The target is a bacterial dTDP-4-dehydrorhamnose 3,5-epimerase.

Target sequence: MPSFPQEKPGIIVEGLQVQSLNIPDIKIFRADPKQDIRGVVLPTFNSLFFERLGIYFQVIHENHCVSPRKGTVRGFHYQLPPHGQAKLIRVCQGKILDVNIDLRKSSPTFGQHVTVELAPDSWNQVFVPVGFAHCYCTLLDHTEVIFKLGAPFAPSSARGLAWNDPDLHIAWPITESEAIILDRDLQRPRFSSLTEWFP

Starting binder sequence: MKMDIDEVVEFGLKLMSLSPEEKEKNGIQDVSLYLQKNGSITAVVWYIDKNGEKKKFYPSSDEEESKNVDEEDLKRFKKILE

The predicted pose of the binder on its target:
């Protein structure tokens, strides 16, 4: 994947970049690092840019997640309507494989997934709109992930999906026996067993 | 041909949303939108032309950069989106 058109295209192109993935509503944001003798300053979030893109995303809260060990799996997690959570996900240390599954019943990409690797040296973040189940696996020790969330935690609406459902064909780099994962996430239903969807 | 911010954004988002088949048919390799420091927006389209050559097309809401936009490319990509 070209990470950023670093060759001069004949115009001045600076700032915060956005691209779509194989499910177009999922966006990758990437910063163009400006380095000087002090280090680097990165634009990581600009709500006016989100507004111009037609993305309504009001950050309600932010979590800083610390995983000491590689192979830590969190998810799949989602919240049903009316408590759906859009997410903006950035790795500030370490690396993750981030996976999102389309649970919108009327979507042309319903049941499909997107996989992306997030790391600080890629300067990237993934935006996940309402309607997706989210899971990630840490690929390095001491991984730290920042989650901006578009809705508060709503336990009665909280749901999960089995991270390693074989029918989803997700290419996880670890096996269940290698995973550091809560029992709650090991007991989640398969995709075929779900009956509650986004519209 | 001048495009304002909203027109550049819509153009870029529509190209991003094309199916993989439509992108391959039109040689589209990558589509990005950039928010520039001055608040303007530029779409950058990397594509392979009919001769197999890599090309770049950059419509922008920046007044100065818009003077460098290839009008034949603009017509072609807009037609793809119709």
């Amino acid at each position: 994947m070209p990470s950023f058109p670093q060759e001069k295209p004949g115009i001045i192109v600076e700032g915060l970049q956005v691209q779509s993935l194989n499910i177009p509503d999922i966006k990758i944001f990437r910063a163009d690092p400006k380095q000087d003798i002090r280090g680097v300053v990165l634009p990581t979030f600009n709500s006016l840019f989100f507004e111009r893109l037609g993305i309504y995303f009001q950050v309600i809260h932010e979590n800083h997640c610390v995983s000491p060990r590689k192979g830590t799996v969190r998810g799949f997690h989602y919240q049903l309507p009316p408590h759906g959570q859009a997410k903006l996900i950035r790795v500030c240390q370490g690396k993750i494989l981030d996976v999102n599954i389309d649970l919108r019943k009327s979507s042309p990409t319903f049941g499909q997934h997107v996989t992306v690797e997030l790391a600080p040296d890629s300067w990237n973040q993934v935006f996940v709109p309402v309607g997706f189940a989210h899971c990630y696996c840490t690929l390095l020790d001491h991984t730290e992930v920042i989650f901006k969330l578009g809705a508060p935690f709503a336990p009665s609406s909280a749901r999960g999906l089995a991270w390693n459902d074989p029918d989803l064909h997700i290419a996880w780099p670890i096996t269940e026996s290698e995973a550091i994962i809560l029992d709650r996430d090991l007991q989640r239903p398969r995709f075929s067993s779900l009956t509650e969807w986004f519209p | 041909m001048k495009m304002d911010i909203d027109e550049v954004v819509e153009f870029g988002l529509k190209l991003m949303s094309l199916s993989p088949e439509e992108k391959e048919k039109n040689g589209i390799q990558d589509v990005s939108l950039y928010l520039q420091k001055n608040g303007s927006i530029t779409a950058v389209v990397w594509y392979i032309d009919k001769n197999g050559e890599k090309k770049k097309f950059y419509p922008s809401s920046d007044e100065e950069e818009s003077k460098n936009v290839d009008e034949e490319d603009l017509k072609r990509f807009k037609k793809i989106l119709e």

Every structure and binding outcome here is a computer prediction, and none has been measured.

## Helices and a loop

What does D6->E + M16->F + Y58->S + N68->S do to the starting binder? In its first helix, D6 forms a salt bridge with target R52, and M16 rests on target V18, Q19 and S20. Binder Y58 lies against target I11, and binder N68 grazes target G10.

The predicted effect is negative, so the starting design stays. The variant has no reliable docked position. A rigid ring may fit poorly where flexible methionine sat, or serine may leave target I11 exposed, but no edit can be singled out.

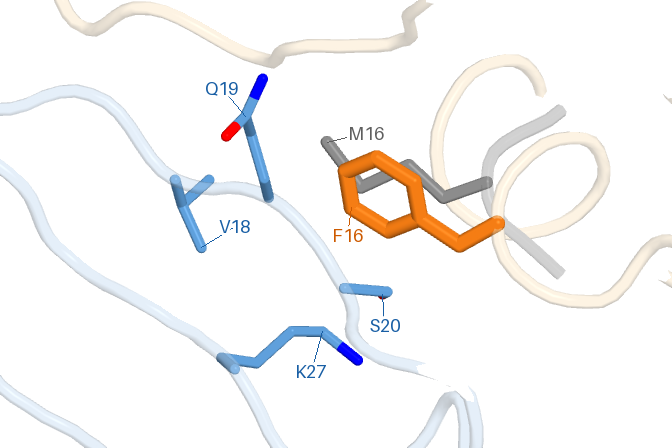
M16->F beside target V18, Q19, S20 and K27, with the old side chain gray, the new one orange and target residues blue. Here and below, any dashes link polar atoms that lie close in one sampled model; a bond that most other predictions lack is treated as absent in the text.

## Positions 17, 30 and 65

How about S17->D + D30->A + E65->F? Binder S17 only brushes target P24, binder D30 hydrogen-bonds to target Q19, and binder E65 lies on target I11.

This is computed to be favorable and becomes the best design so far. D17 hydrogen-bonds to target S20, leans on P24 and forms a salt bridge with K27. A30 trades its hydrogen bond for contact with target P5, while F65 stays on target I11. The new charge pair and a better hydrophobic partner for isoleucine are both plausible contributors.

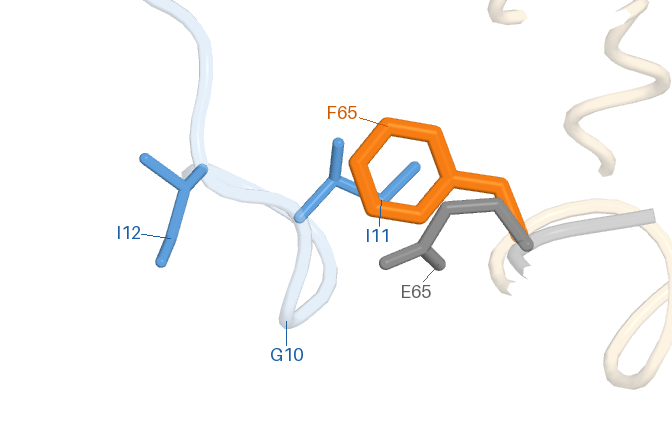
E65->F with target G10, I11 and I12.

## The first strand and helix

What follows from V9->A + Y34->E + L35->F + Q36->N? Binder V9 touches target L53, and binder Y34 covers target V13 and Q17, hydrogen-bonding to the latter. Binder L35 pairs its backbone with target L16 and nestles against N46 and F49. Binder Q36 skims target I11 through E14.

The variant is computed to be unfavorable and is set aside. Its placement on the target is uncertain. Possibly the strand suffers from losing an aromatic cover at 34 while gaining bulk at 35, though the other edits could matter too.

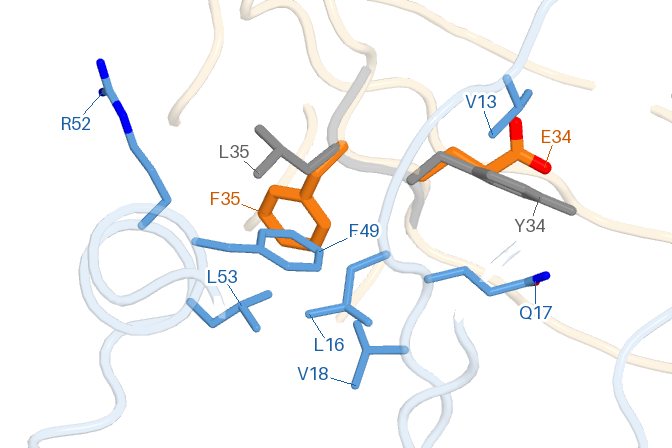
L35->F and Y34->E laid onto the earlier design's pose, near target V13, L16, Q17, V18, F49, R52 and L53.

## Two aromatic positions

Where does Y34->W + W46->E lead? Binder Y34 still sits over target V13 and Q17, and binder W46, on the second strand, touches target P5.

The predicted effect is positive, and both edits carry forward. W34 spreads across target V13, E14, G15, Q17 and D32, while E46 has no lasting partner. Binder S32 now packs against target Q17 and Q19 but loses its hydrogen bond to Q19. The broad indole is the likelier source of the gain, since a glycine leaves room for a ring to lie close to the backbone.

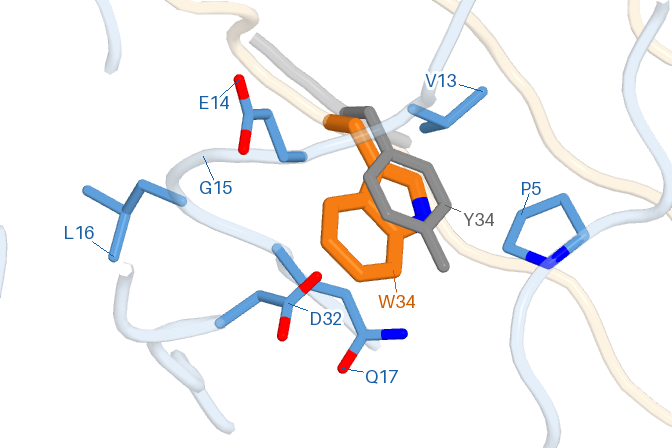
Y34->W among target P5, V13, E14, G15, L16, Q17 and D32.

## The loop at 58

What does Y58->K do alone? In the current model, this binder tyrosine makes only glancing contact with target E7.

The predicted effect is neutral, and tyrosine stays. K58 forms a salt bridge with target E7 and hydrogen-bonds to the backbone of target I11. Why no gain? Exposed polar groups must give up water to pair, which may cancel the benefit.

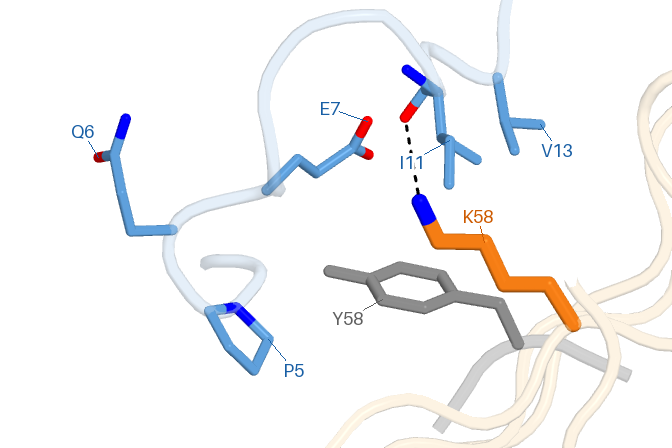
Y58->K near target P5, Q6, E7, I11 and V13.

## The second strand

Does E46->A matter? Binder E46 has no consistent contact with the target.

Computed binding is about the same, so the edit is not kept. A46 touches target M1 and F4, but these belong to the very start of the chain, which may be too mobile to offer much grip.

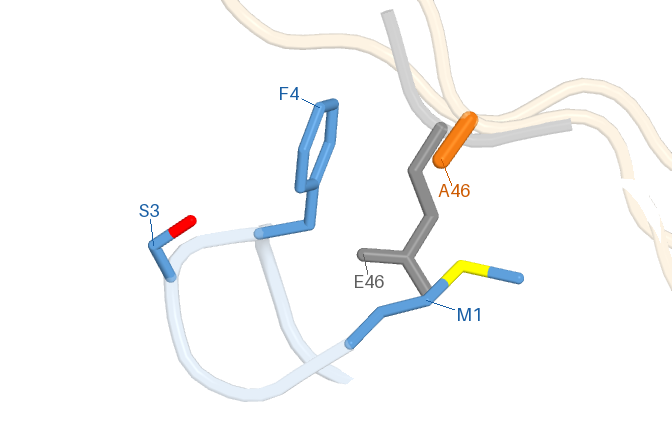
E46->A with target M1, S3 and F4.

## Along the first strand

What should we expect of A30->D + L33->F + W34->F? Binder A30 is just within reach of target Q19, and binder L33 pairs backbone to backbone with target V18. Binder W34 spans target V13, E14, G15, Q17 and D32.

The predicted effect is strongly negative, and the variant, which docks in no dependable way, is dropped. Aspartate at 30 was compatible with docking in the starting design, so suspicion falls on the phenylalanines. One may crowd the strand pairing, and the other offers less surface than tryptophan.

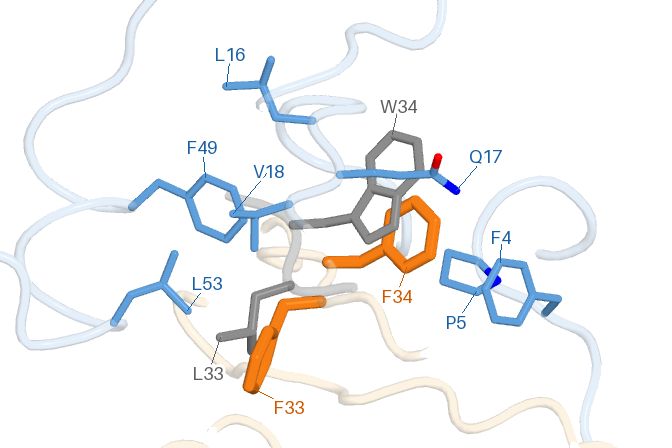
W34->F and L33->F near target F4, P5, L16, Q17, V18, F49 and L53.

## Position 30

And A30->E by itself? The binder's alanine has only a faint contact with target Q19.

The edit is computed to be favorable and joins the best design so far. E30 touches Q19 just as lightly, and binder V9 loses a contact with target R52. This gain belongs to one edit, yet the contacts do not explain it.

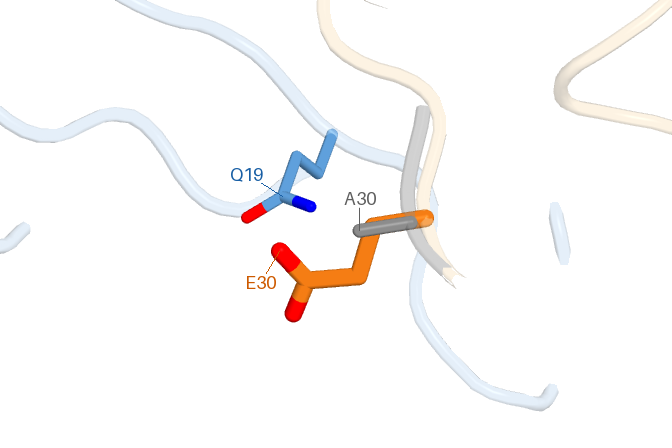
A30->E beside target Q19.

## First helix, first strand

What happens with D6->E + V9->A + E30->K + V31->I? Binder D6 holds its salt bridge with target R52, and binder V9 meets target L53. Binder E30 and V31 both graze target Q19.

This is computed to be highly unfavorable, and none of it is kept. E6 loses the salt bridge, A9 merely brushes target R52, and binder Y58 slips off target I11. K30 and I31 still graze Q19. A loosened hold on the target helix is a reasonable explanation, although the charge reversal at 30 may contribute.

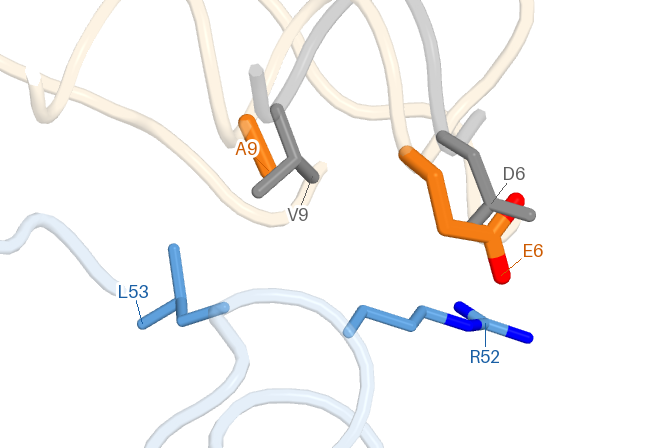
V9->A and D6->E facing target R52 and L53.

## Two charged residues

What of K56->E + E82->Q? Neither binder residue, one in the third strand and one at the chain's end, has a persistent target contact.

The predicted effect is sharply negative, and the pair is discarded. The new side chains find no stable partners either, but binder V44 and Y58 both lose target V13. The cause is unclear, and may be an indirect shift in how the binder's sheet sits.

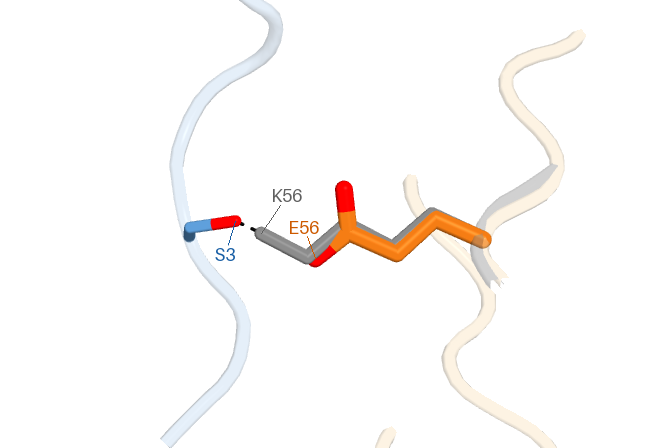
K56->E near target S3, with the old binder laid onto the new pose.

## Position 68

How does N68->L fare? This asparagine, in the binder's third helix, now rests against target I11.

The predicted effect is negligible, so N68 remains. Leucine touches the same isoleucine. Although it is the closer chemical match, that seems insufficient on its own.

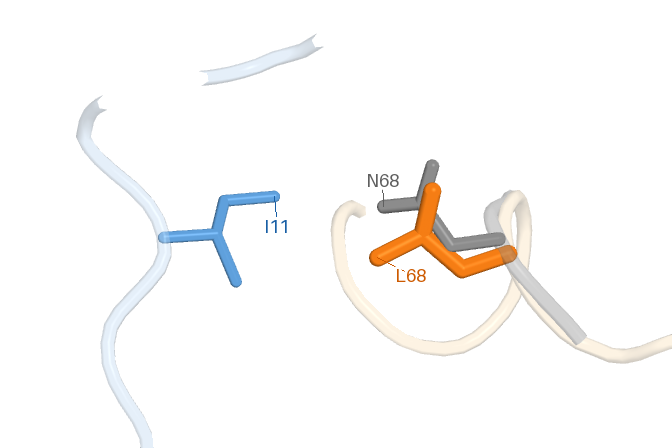
N68->L next to target I11.

## Near the amino terminus

Does D4->S change anything? Binder D4 lies in a loop just before the first helix, with no regular target partner.

It is computed to be neutral and is left behind. Serine also stays clear of the target, which suggests this charge contributes little to the interface.

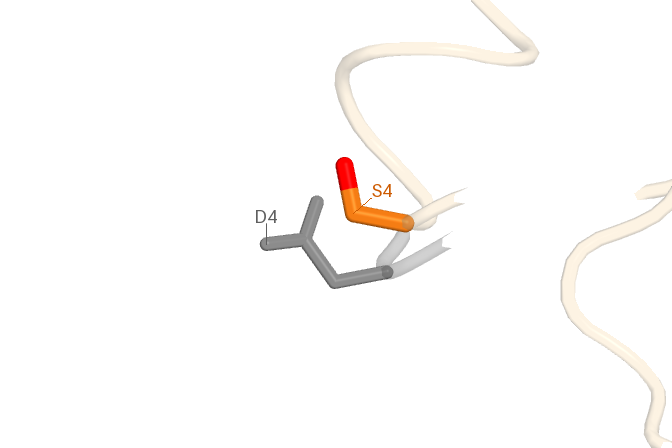
D4->S, with no target residue close enough to draw.

## From strand to third helix

What comes of T42->V + Y58->K + S60->T + N68->L? Binder T42 skims target V13, and binder Y58 lies on target I11 and V13. Binder S60 has no settled contact, while binder N68 touches target I11.

The combination is computed to be favorable and becomes the best design so far. V42 brushes target I12 and V13, L68 meets I11, and T60 stays free. K58 lies along target I11 and V13 and hydrogen-bonds to the I11 backbone. Elsewhere, binder Q36 gains a hydrogen bond to the backbone of target E14, while binder D17 loses its salt bridge.

Y58->K and N68->L were each neutral alone. The gain may therefore come from the other two edits, or from several side chains fitting this hydrophobic loop together.

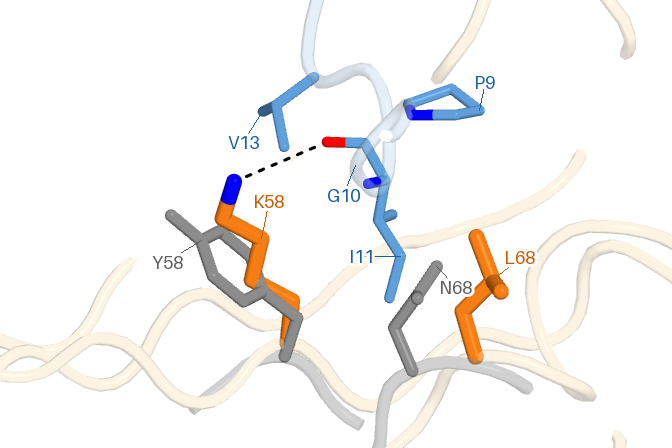
Y58->K and N68->L around target P9, G10, I11 and V13.

## Position 66

What about S66->A? Binder S66 is in the third helix and makes no sustained contact with the target.

Predicted binding hardly moves, and serine is retained. Alanine generally suits helices, but it gains no target contact here, which probably explains the indifference.

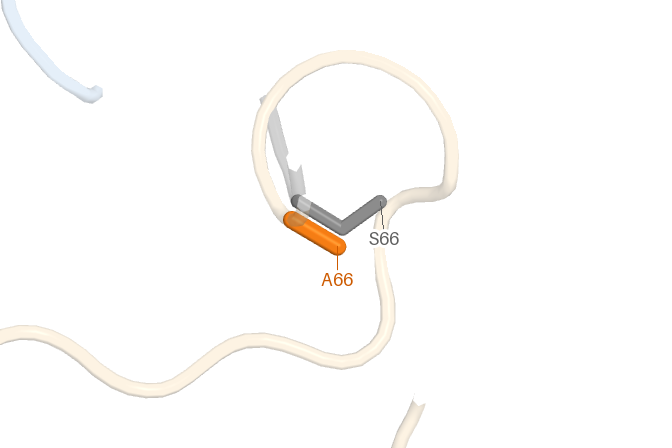
S66->A, with no target residue near enough to show.

## Positions 37 and 63

Which way does K37->D + E63->P go? Binder K37, in the loop after the first strand, lightly touches target E14. Binder E63, in the third helix, has no fixed partner.

The predicted effect is positive, and both edits are adopted. D37 forms a salt bridge with target K34, while also lying against the like-charged E14. P63 stays off the target, but nearby binder T60 now reaches target I11. The salt bridge may outweigh the repulsion, or proline may stiffen the start of the helix; the two are not separated.

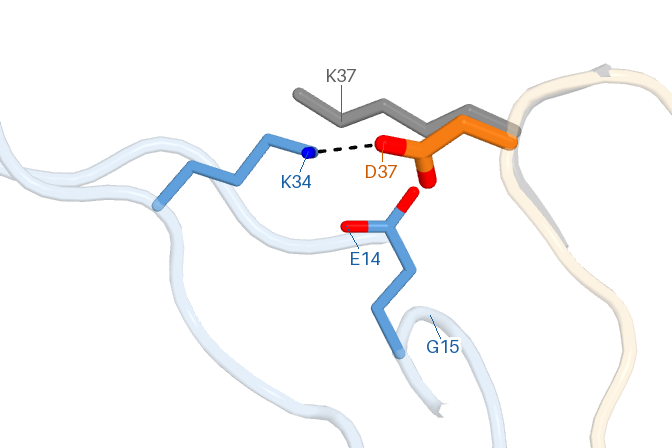
K37->D with target E14, G15 and K34.

## Across the binding face

What results from L13->D + Q36->F + F65->K + L68->V? Binder L13 sits against target L53, and binder Q36 touches target E14 and hydrogen-bonds to its backbone. Binder F65 covers target I11 and I12, and binder L68 also meets I11.

The variant is computed to be very unfavorable and is not carried forward. No trustworthy docked arrangement emerges. Charges now occupy two positions that faced hydrophobic side chains, and phenylalanine cannot supply glutamine's side-chain hydrogen bond. Any of these could be responsible.

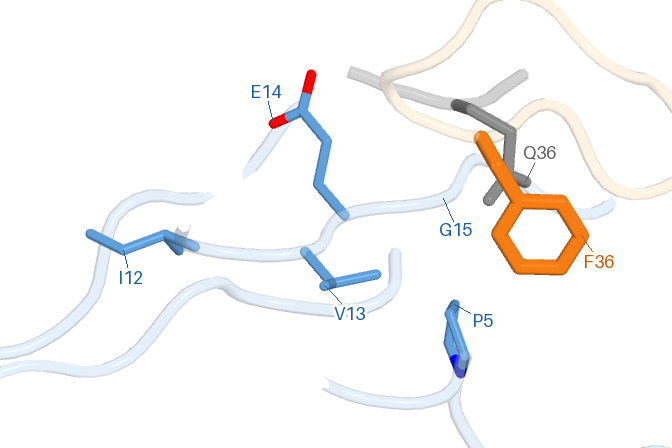
Q36->F near target P5, I12, V13, E14 and G15.

## Positions 34 and 58

What does W34->V + K58->L bring? Binder W34 lies over target V13, E14, G15 and Q17. Binder K58 runs along target I11 and V13, hydrogen-bonding to the I11 backbone.

The predicted effect is negative, so the best design so far stands. V34 no longer reaches target E14, and L58 keeps only its packing on target I11. Binder Q36, T60 and F65 also lose contacts. Reduced coverage and the missing hydrogen bond probably loosen this region, even though both replacements are hydrophobic.

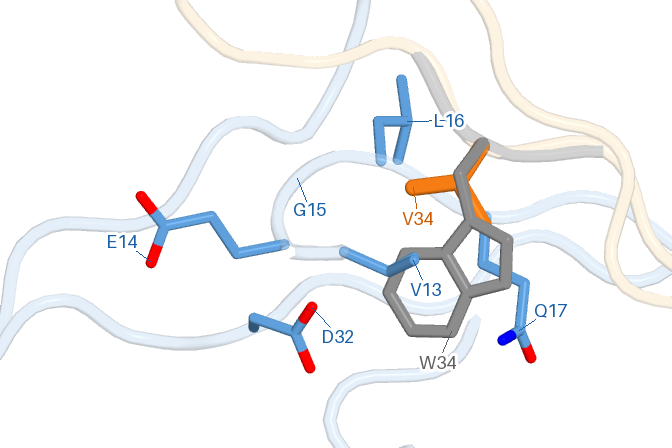
W34->V near target V13, E14, G15, L16, Q17 and D32.

## What this target wants

The best design overall is the one that gained K37->D + E63->P. It is predicted to bind far better than the start, with a confidently modelled interface.

Final binder sequence: MKMDIDEVVEFGLKLMDLSPEEKEKNGIQEVSLWLQDNGSIVAVVEYIDKNGEKKKFKPTSDPEFSKLVDEEDLKRFKKILE

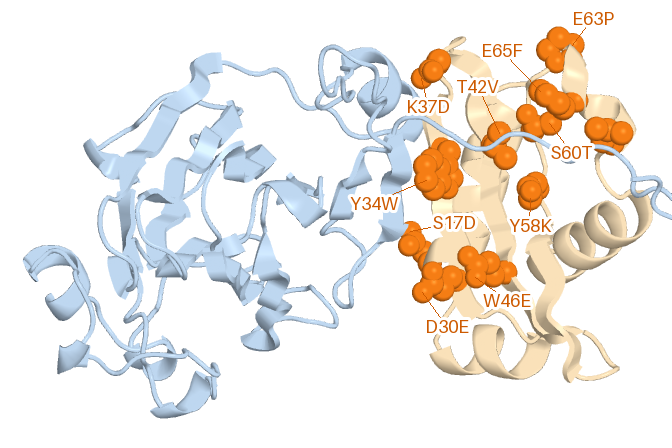
The whole final complex, with the target pale blue, the binder pale orange and side chains that differ from the start as orange spheres.

The predictions favor a binder strand whose L33 and L35 pair with the backbone of target V18 and L16. Beside this pairing they favor a broad tryptophan at binder 34 over target V13 to Q17, and a hydrogen-bonding glutamine at 36.

On the target helix, they favor aliphatic binder residues I5, V9, L13, L35 and I41 against F49, R52 and L53. Around target I11 to V13, they favor binder V44, T60, F65 and L68, with K58 supplying both a long carbon chain and a backbone hydrogen bond. Aspartates at binder 6, 17 and 37 pair with target R52, K27 and K34 in the final model, and glutamate is preferred to alanine at 30 for reasons unknown.

The predictions argue against phenylalanine at binder 16, 33, 35 or 36, smaller side chains at 9 or 34, and charges at 13 or 65. They also caution against lengthening D6 or reversing the charge of K56. All these warnings come from combined edits, so each individual position remains a suspect rather than a proven cause.